The target is Apoptosis inhibitor 5 from Pentapetalae, possibly a single domain of it.

Target sequence: MAETSDDSPDVEKLYEYGERLNDAKDKFQHASDYEAILKATEEGSVKVKQLAAQLVPKFFKYFPTLSDRALNRHLELCEDDELGVRVQAIRGLPLLCKENPEHLPRIVDALGLLLLPAGETVERDAVHKALMTLLRRDIKSEFFCDG

Starting nanobody, numbered sequentially along the chain: QVQLVESGGGLVQAGDSLRLSCAASGRTLILALIGWFRQALGKEREFVAVISASGDSTYYTDSVKGRFTISRDNAKNTVYLQMNSLKPEDTAVYYCARGNKLLSGITTRESEYDYWGQGTQVTVSS

Folding the sequences together gives this model.
């Protein structure tokens, strides 16, 4: 029954939450909008999940008390049935540890695991690009200390 | 939505083998450890076996070591429990469960599993 573009009210609500977070001076005071974005990752439409996959990492650093939940939900999107959702979520993985280095080991482990089932070229490329982003970020600092 | 479905249970005689399967809808097992638990009539649910997301680490409760083998096939999005040399004491409903994706290792703690199957009955007669 999607006669129009069907940007359903749920998609429009996510755009609203994203815009409020984008415009907010003190983003940490808008945790309810971020929580609504996290809730949308659970059972939303493909469009909702694709947008959520962009918004979760974009605002992640502002909500440390929600970081475990946000990381867990984002990793679910990396395994979504829809390729477009998975690719968008994988592209966002480096942002989840940019300002939060404590998450780096889990993100690297997840990227490694995602290579195992990859038969799709675009998905495999997304994983490789995410890993290269992390390598470049860490070449000068901490990457070699772990190994 | 994550759905785990166990299969392969049934009625067997002591000494027989069964293979249980835990299948997930979609692709939801790749990043997560998977555990098997069981609940005998009138008893609390207890840990049986766990396998890490990579498959590199496994762990078993003492009463099944050497008889049960947990394995995974990520291409089929399925985890298996091969149960050999079954005993009447193994009679229970067997549940598979998926661990929280923040976990990268293994755990025996029931509270660290986010999603549970409905269970499959295994009955071992003497």
């Amino acid at each position: 029954m999607a006669e129009t573009s069907d940007d359903s009210p749920d998609v429009e609500k996510l755009y609203e939450y994203g815009e409020r977070l984008n415009d907010a001076k003190d983003k940490f005071q808008h945790a309810s909008d971020y929580e609504a974005i996290l809730k949308a990752t659970e059972e939303g439409s493909v469009k909702v999940k694709q947008l959520a996959a962009q918004l979760v990492p974009k605002f992640f650093k502002y909500f440390p008390t929600l970081s475990d939940r946000a990381l867990n939900r984002h990793l679910e999107l990396c395994e979504d049935d829809e390729l477009g959702v998975r690719v968008q979520a994988i592209r966002g993985l480096p942002l989840l540890c940019k300002e939060n280095p404590e998450h780096l080991p889990r993100i690297v482990d997840a990227l490694g695991l995602l290579l195992l089932p990859a038969g799709e070229t675009v998905e495999r490329d997304a994983v490789h690009k995410a890993l290269m982003t992390l390598l470049r970020r860490d070449i000068k600092s901490e990457f070699f200390c772990d190994g | 939505q994550v759905q785990l479905v166990e299969s392969g249970g049934g009625l067997v005689q002591a000494g027989d083998s069964l293979r249980l399967s835990c299948a997930a809808s979609g692709r939801t097992l790749i990043l997560a450890l998977i555990g098997w638990f069981r609940q005998a009539l009138g008893k609390e649910r207890e840990f049986v076996a766990v396998i890490s997301a990579s498959g590199d680490s496994t762990y078993y409760t003492d009463s099944v070591k050497g008889r049960f083998t947990i394995s995974r096939d990520n291409a089929k999005n399925t985890v298996y429990l091969q149960m050999n040399s079954l005993k009447p004491e193994d009679t229970a409903v067997y549940y598979c469960a998926r661990g929280n994706k923040l976990l990268s290792g293994i755990t025996t703690r029931e509270s660290e599993y986010d999603y549970w199957g409905q269970g499959t009955q295994v009955t071992v007669s003497s």

All structures and binding effects here are computed, and none has been measured.

Q: The starting nanobody is the first parent, meaning the best design so far. How does it respond to Gly26Leu + Arg27Tyr + Lys101Tyr?

A: The predicted effect is strongly negative, and the variant cannot be placed reliably on the target. In the parent, Arg27 in CDR1 forms a salt bridge with target Glu123, Lys101 in CDR3 pairs with target Glu76 and Glu79, and Gly26 only grazes target Asp81. Tyrosine cannot supply the positive charge these glutamates attract. That is a plausible cause, though the three changes cannot be separated.

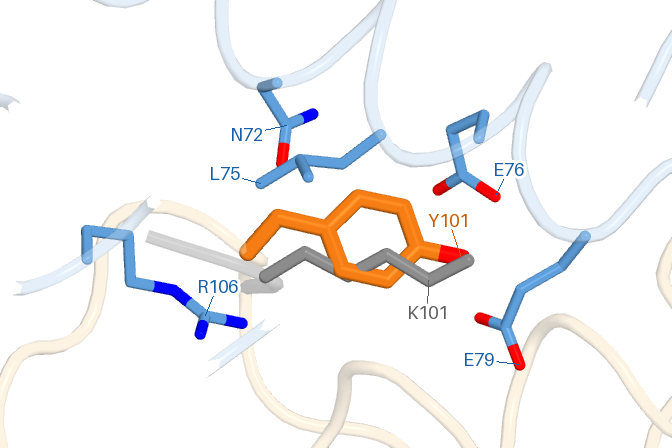
Lys101Tyr is laid onto the parent's pose near target Asn72, Glu76, Glu79 and Arg106, with the old side chain gray, the new one orange and target residues blue. In every panel, a dashed line is a polar contact in that particular model; a bond that most other predictions lack is treated as absent in the text.

Q: What does Ala53Val + Lys101Ser + Leu102Val do?

A: This variant scores far below the parent and has no dependable binding pose. Ala53 in CDR2 only brushes target Leu113, whereas Leu102 in CDR3 rests against target Asp68, Leu71 and Asn72. Serine gives up the charge and reach of Lys101, and valine is shorter than leucine, so CDR3 may lose both attraction and packing.

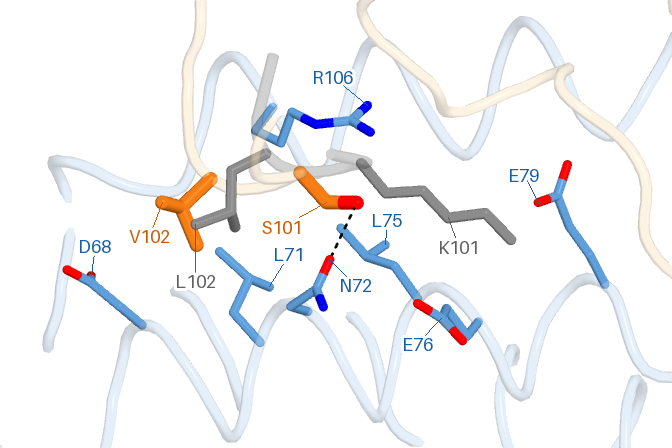
Lys101Ser and Leu102Val are shown with target Asp68, Leu71, Asn72, Glu76 and Glu79.

Q: How does Leu29Phe + Lys101Tyr + Leu102Pro compare?

A: It is computed to be highly unfavorable, with no convincing complex. Leu29 in CDR1 has only a glancing contact with target Glu79. In CDR3, the lysine's salt bridges are again forfeited, and proline at 102 restricts the backbone and removes its amide hydrogen. Any of the changes could contribute.

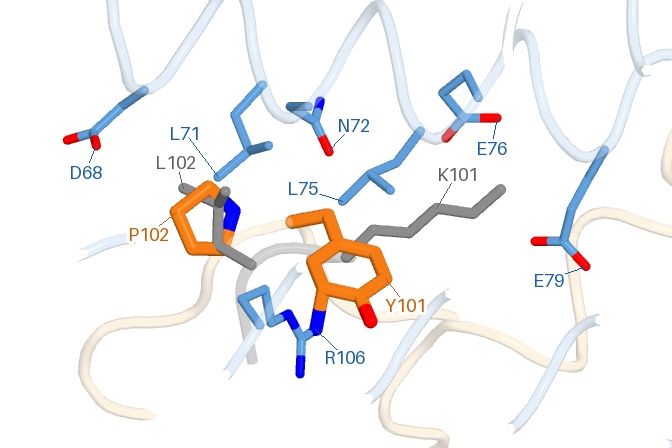
Lys101Tyr and Leu102Pro appear beside target Leu71, Asn72, Leu75, Glu76 and Glu79.

Q: What follows from Arg27Gln + Ile30Val + Leu102Ile?

A: The predicted effect is again strongly negative, leaving the pose uncertain. Glutamine cannot reproduce the salt bridge from Arg27 to target Glu123. Valine shortens Ile30, which in CDR1 packs against target Leu113 and Pro117, and isoleucine moves the branch of Leu102 closer to the backbone. Chemically similar replacements can evidently be costly together.

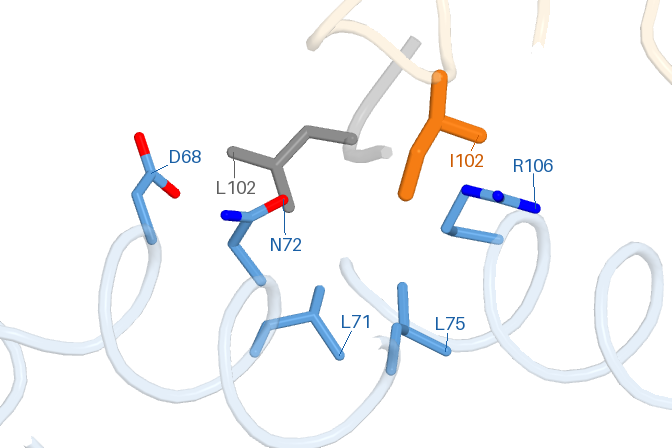
Leu102Ile is overlaid on the parent's pose near target Asp68, Leu71 and Asn72.

Q: What is the effect of Ile30Pro alone?

A: The variant falls far below the parent, and no reliable pose emerges. Besides covering target Leu113 and Pro117, Ile30 makes a backbone hydrogen bond to target Glu79. Proline has no amide hydrogen to donate and reaches less far, so it probably compromises both roles.

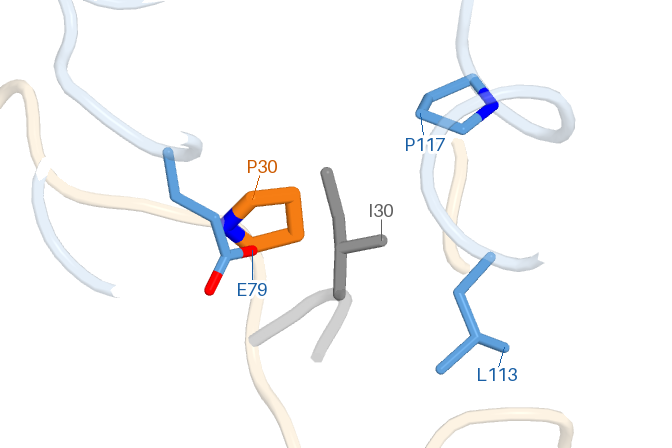
Ile30Pro is placed on the parent's pose with target Glu79, Leu113 and Pro117.

Q: And Arg27Ser alone?

A: This change is computed to be very unfavorable, with no trustworthy placement on the target. Arg27 lies against target Arg86, a like charge, while bridging to target Glu123. Serine would relieve any repulsion but lose the bridge and most of the packing. The arginine appears to earn more than it costs.

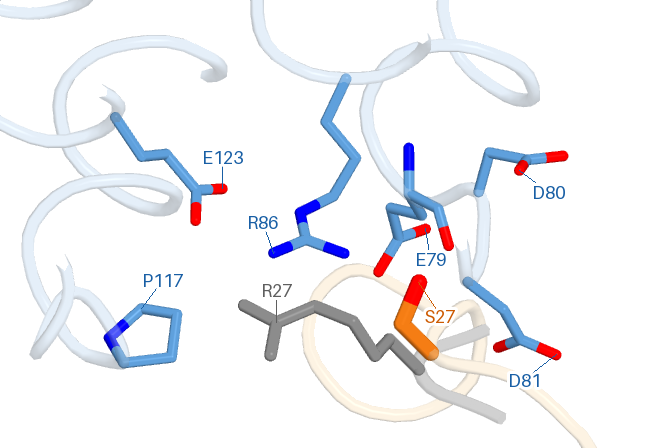
Arg27Ser is superimposed on the parent's pose near target Glu79, Arg86, Pro117 and Glu123.

Q: What happens with Gly26Tyr?

A: The predicted effect is positive, and this variant becomes the parent. Where glycine barely reaches target Asp81, the tyrosine packs against it. Contacts also rearrange elsewhere: a backbone hydrogen bond to target Asn72 passes from binder Lys101 to Asn100, Lys101 leaves target Leu75 for the like-charged Arg106, and binder Leu31 loses its backbone bond to Arg106. The gain may come from the added packing or from this rearrangement.

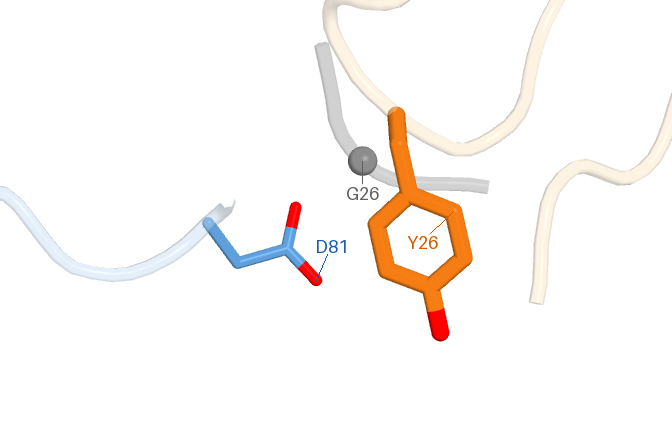
Gly26Tyr is shown next to target Asp81.

Q: With Tyr26 in place, how does Leu29Gly fare?

A: It scores below the parent and is set aside. Both leucine and glycine only skim target Glu79, so the local contacts explain little. The pose shifts, however, and the rearrangement around binder Leu31, Asn100 and Lys101 reverses. Leu29 may help shape CDR1 in this background.

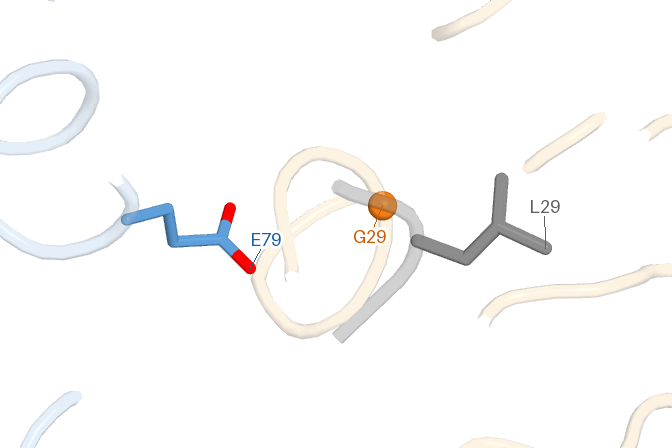
Leu29Gly is shown beside target Glu79.

Q: What does Thr28Leu + Leu103Met + Ile106Val bring?

A: The combination is computed to be favorable, and all three changes carry forward. Leu103 in CDR3 packs against target Leu75, Arg106 and Ala110. Methionine gives up Leu75 but extends to Asp109 and Leu113, suggesting that a long, flexible side chain suits this helical surface. Binder Arg98 also gains a salt bridge to target Glu79, and Lys101 stops packing against target Arg106. Binder position 28 still only grazes Glu79 and binder position 106 has no lasting contact, but no single change can be credited.

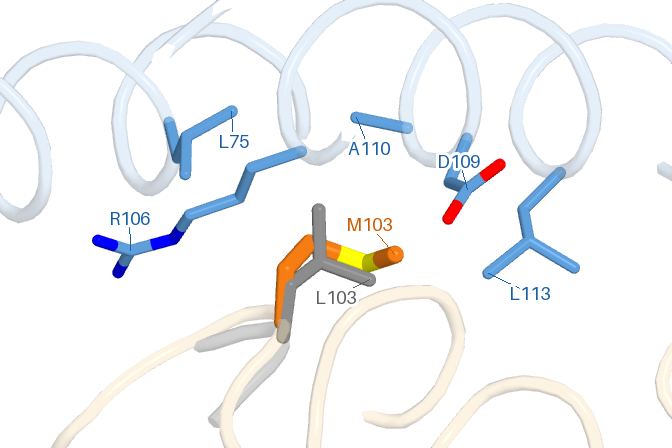
Leu103Met is shown among target Leu75, Arg106, Asp109, Ala110 and Leu113.

Q: How does this parent respond to Leu29Gly + Asp56Gly + Lys101Gly?

A: The predicted effect is severely negative, and the pose is unresolved. Leu29 hardly meets target Glu79, Asp56 in CDR2 makes no stable contact, and Lys101 is now notable only for lying near the like charge of target Arg106. These contacts do not explain the loss, although a new glycine in every CDR might leave the loops too mobile.

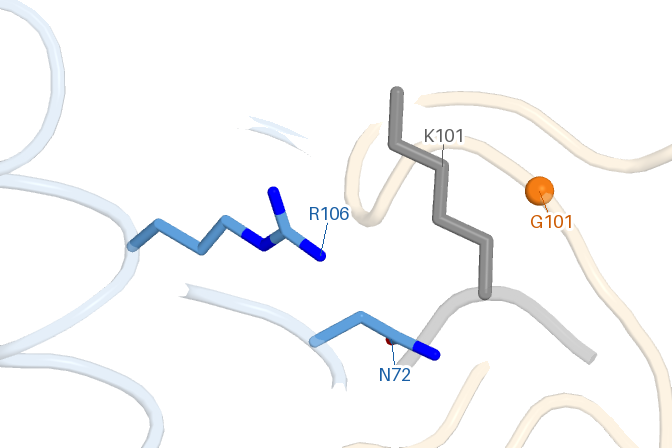
Lys101Gly is laid onto the parent's pose near target Asn72 and Arg106.

Q: What does Lys101Gly do by itself?

A: It scores far below the parent. Glycine removes the like-charge pairing and makes backbone hydrogen bonds to target Asn72 and Arg106, while binder Tyr115 gains a bond to target Glu76. But the pose shifts: binder Asn100 and Leu102 lose their backbone bonds to Asn72, and Leu102 comes away from Glu76. The disturbance to these neighbors probably outweighs the local gains.

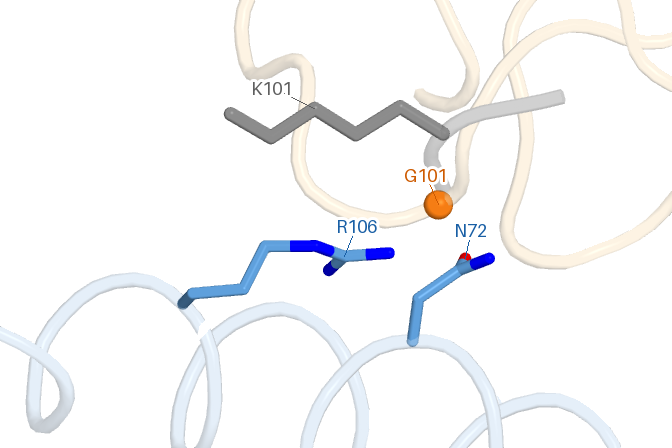
Lys101Gly is shown with target Asn72 and Arg106.

Q: What is the result of Leu29Gly + Leu33Pro + Lys101Gly?

A: This variant is computed to be favorable and becomes the parent. Gly29 now makes a backbone hydrogen bond to target Glu79, and Gly101 lightly touches target Asn72 with no charge to oppose Arg106. Binder Leu102 gains packing against Asn72, and Ser104 gains a hydrogen bond to Arg106. Position 33 in CDR1 has no steady target contact before or after. Since each glycine is unfavorable when tried alone, and the pair is unfavorable with Asp56Gly, the proline may restrain the loop in a shape that lets them help. Its effect is not tested alone.

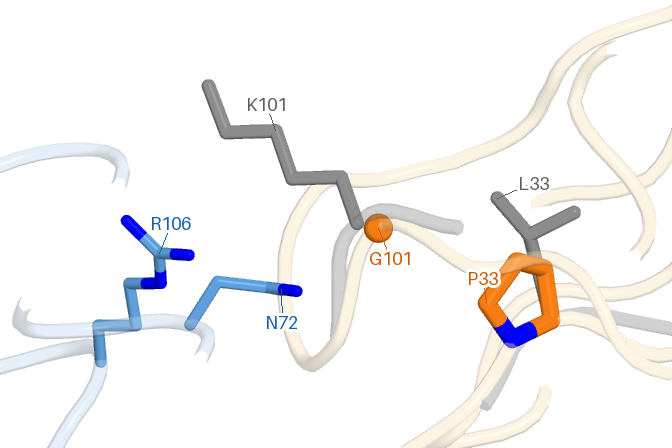
Lys101Gly and Leu33Pro are shown with target Asn72 and Arg106.

Q: What happens with Tyr26Gly, which restores the starting residue?

A: The predicted effect is positive, so the change is kept. In this parent, Tyr26 no longer holds a steady contact with the target, and glycine makes none either. The contacts do not account for the gain. A side chain that helps in one background can apparently become a burden once its loop has changed.

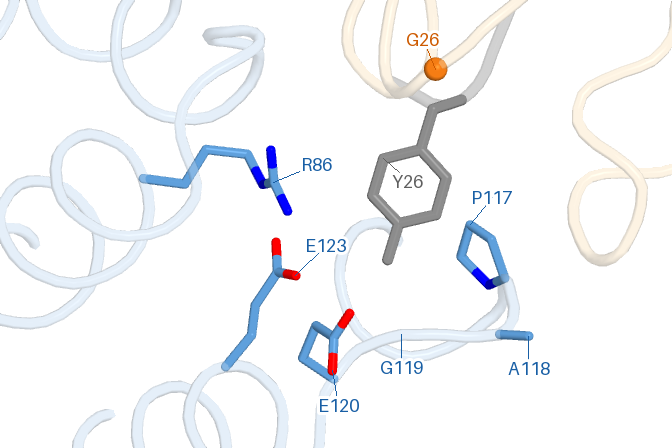
Tyr26Gly is shown near target Arg86, Pro117, Ala118 and Glu123.

Q: How does Leu31Met compare with this parent?

A: It is computed to be very unfavorable. Leu31 in CDR1 nestles among target Leu75, Glu79, Ala110, Leu113 and Leu114, and its backbone bonds to Glu79. Methionine keeps most of the packing but loses Leu113 and that bond. Binder Gly29 also loses its bond to Glu79, and Arg27 its bonds to the backbone of target Leu114 and Ala118. Leucine's branched shape seems to seat the whole loop in a way that an unbranched chain does not.

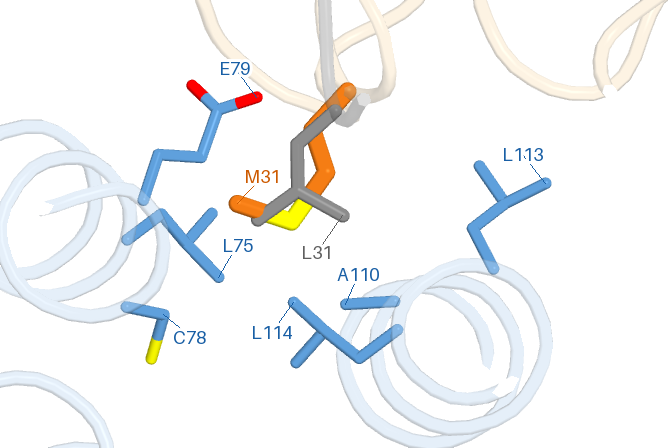
Leu31Met is shown among target Leu75, Glu79, Ala110, Leu113 and Leu114.

Q: What does Ile30Val + Arg98Leu + Ser104Thr do?

A: The variant scores far below the parent and lacks a credible pose. Valine trims Ile30, which covers target Leu113, Leu114 and Pro117. In CDR3, leucine cannot replace the salt bridges from Arg98 to target Glu76 and Glu79, and threonine adds a methyl group where Ser104 bonds to target Arg106. The lost charge is a likely contributor, but it is not isolated.

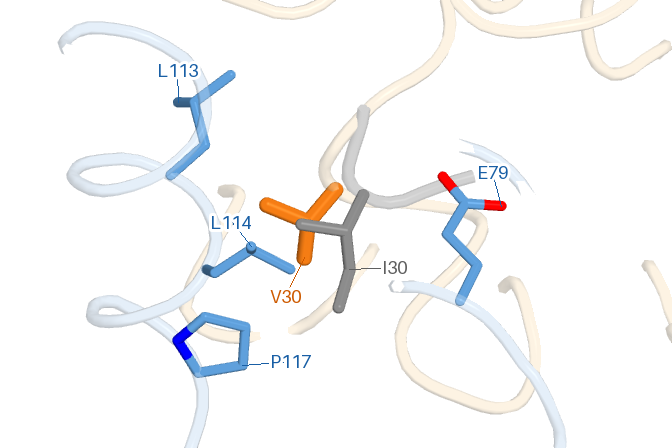
Ile30Val is overlaid on the parent's pose with target Glu79, Leu113, Leu114 and Pro117.

The best design overall is the Tyr26Gly variant, which differs from the start by Thr28Leu + Leu29Gly + Leu33Pro + Lys101Gly + Leu103Met + Ile106Val. It scores far above the starting nanobody, and its interface is predicted with confidence.

Final sequence: QVQLVESGGGLVQAGDSLRLSCAASGRLGILAPIGWFRQALGKEREFVAVISASGDSTYYTDSVKGRFTISRDNAKNTVYLQMNSLKPEDTAVYYCARGNGLMSGVTTRESEYDYWGQGTQVTVSS

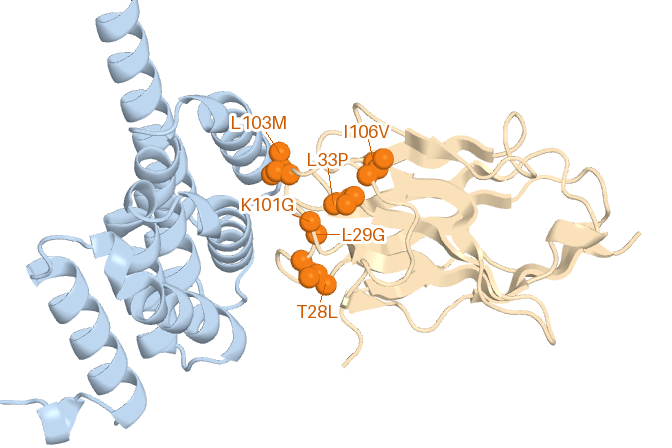
The whole final complex is shown with the target pale blue, the binder pale orange and side chains that differ from the start as orange spheres.

On this target, the predictions favor close hydrophobic packing flanked by positive charge. Binder Ile30 and Leu31 cover the surface formed by target Leu75, Ala110, Leu113, Leu114 and Pro117, with flexible Met103 alongside and Leu102 against target Leu75 and Glu76. Arginines suit positions 27 and 98, the first reaching target Glu123 and the second Glu76 and Glu79. Backbone hydrogen bonds tie binder residues 29 to 31 to target Glu79, and CDR3 to target Asn72 and Arg106, helped by the small polar Ser104.

The predictions argue against shortening or neutralizing Arg27, putting proline at 30 or straightening Leu31 to methionine. Glycines at 29 and 101 are favored only together and in the company of Pro33, so loop changes are best judged in the design that will carry them.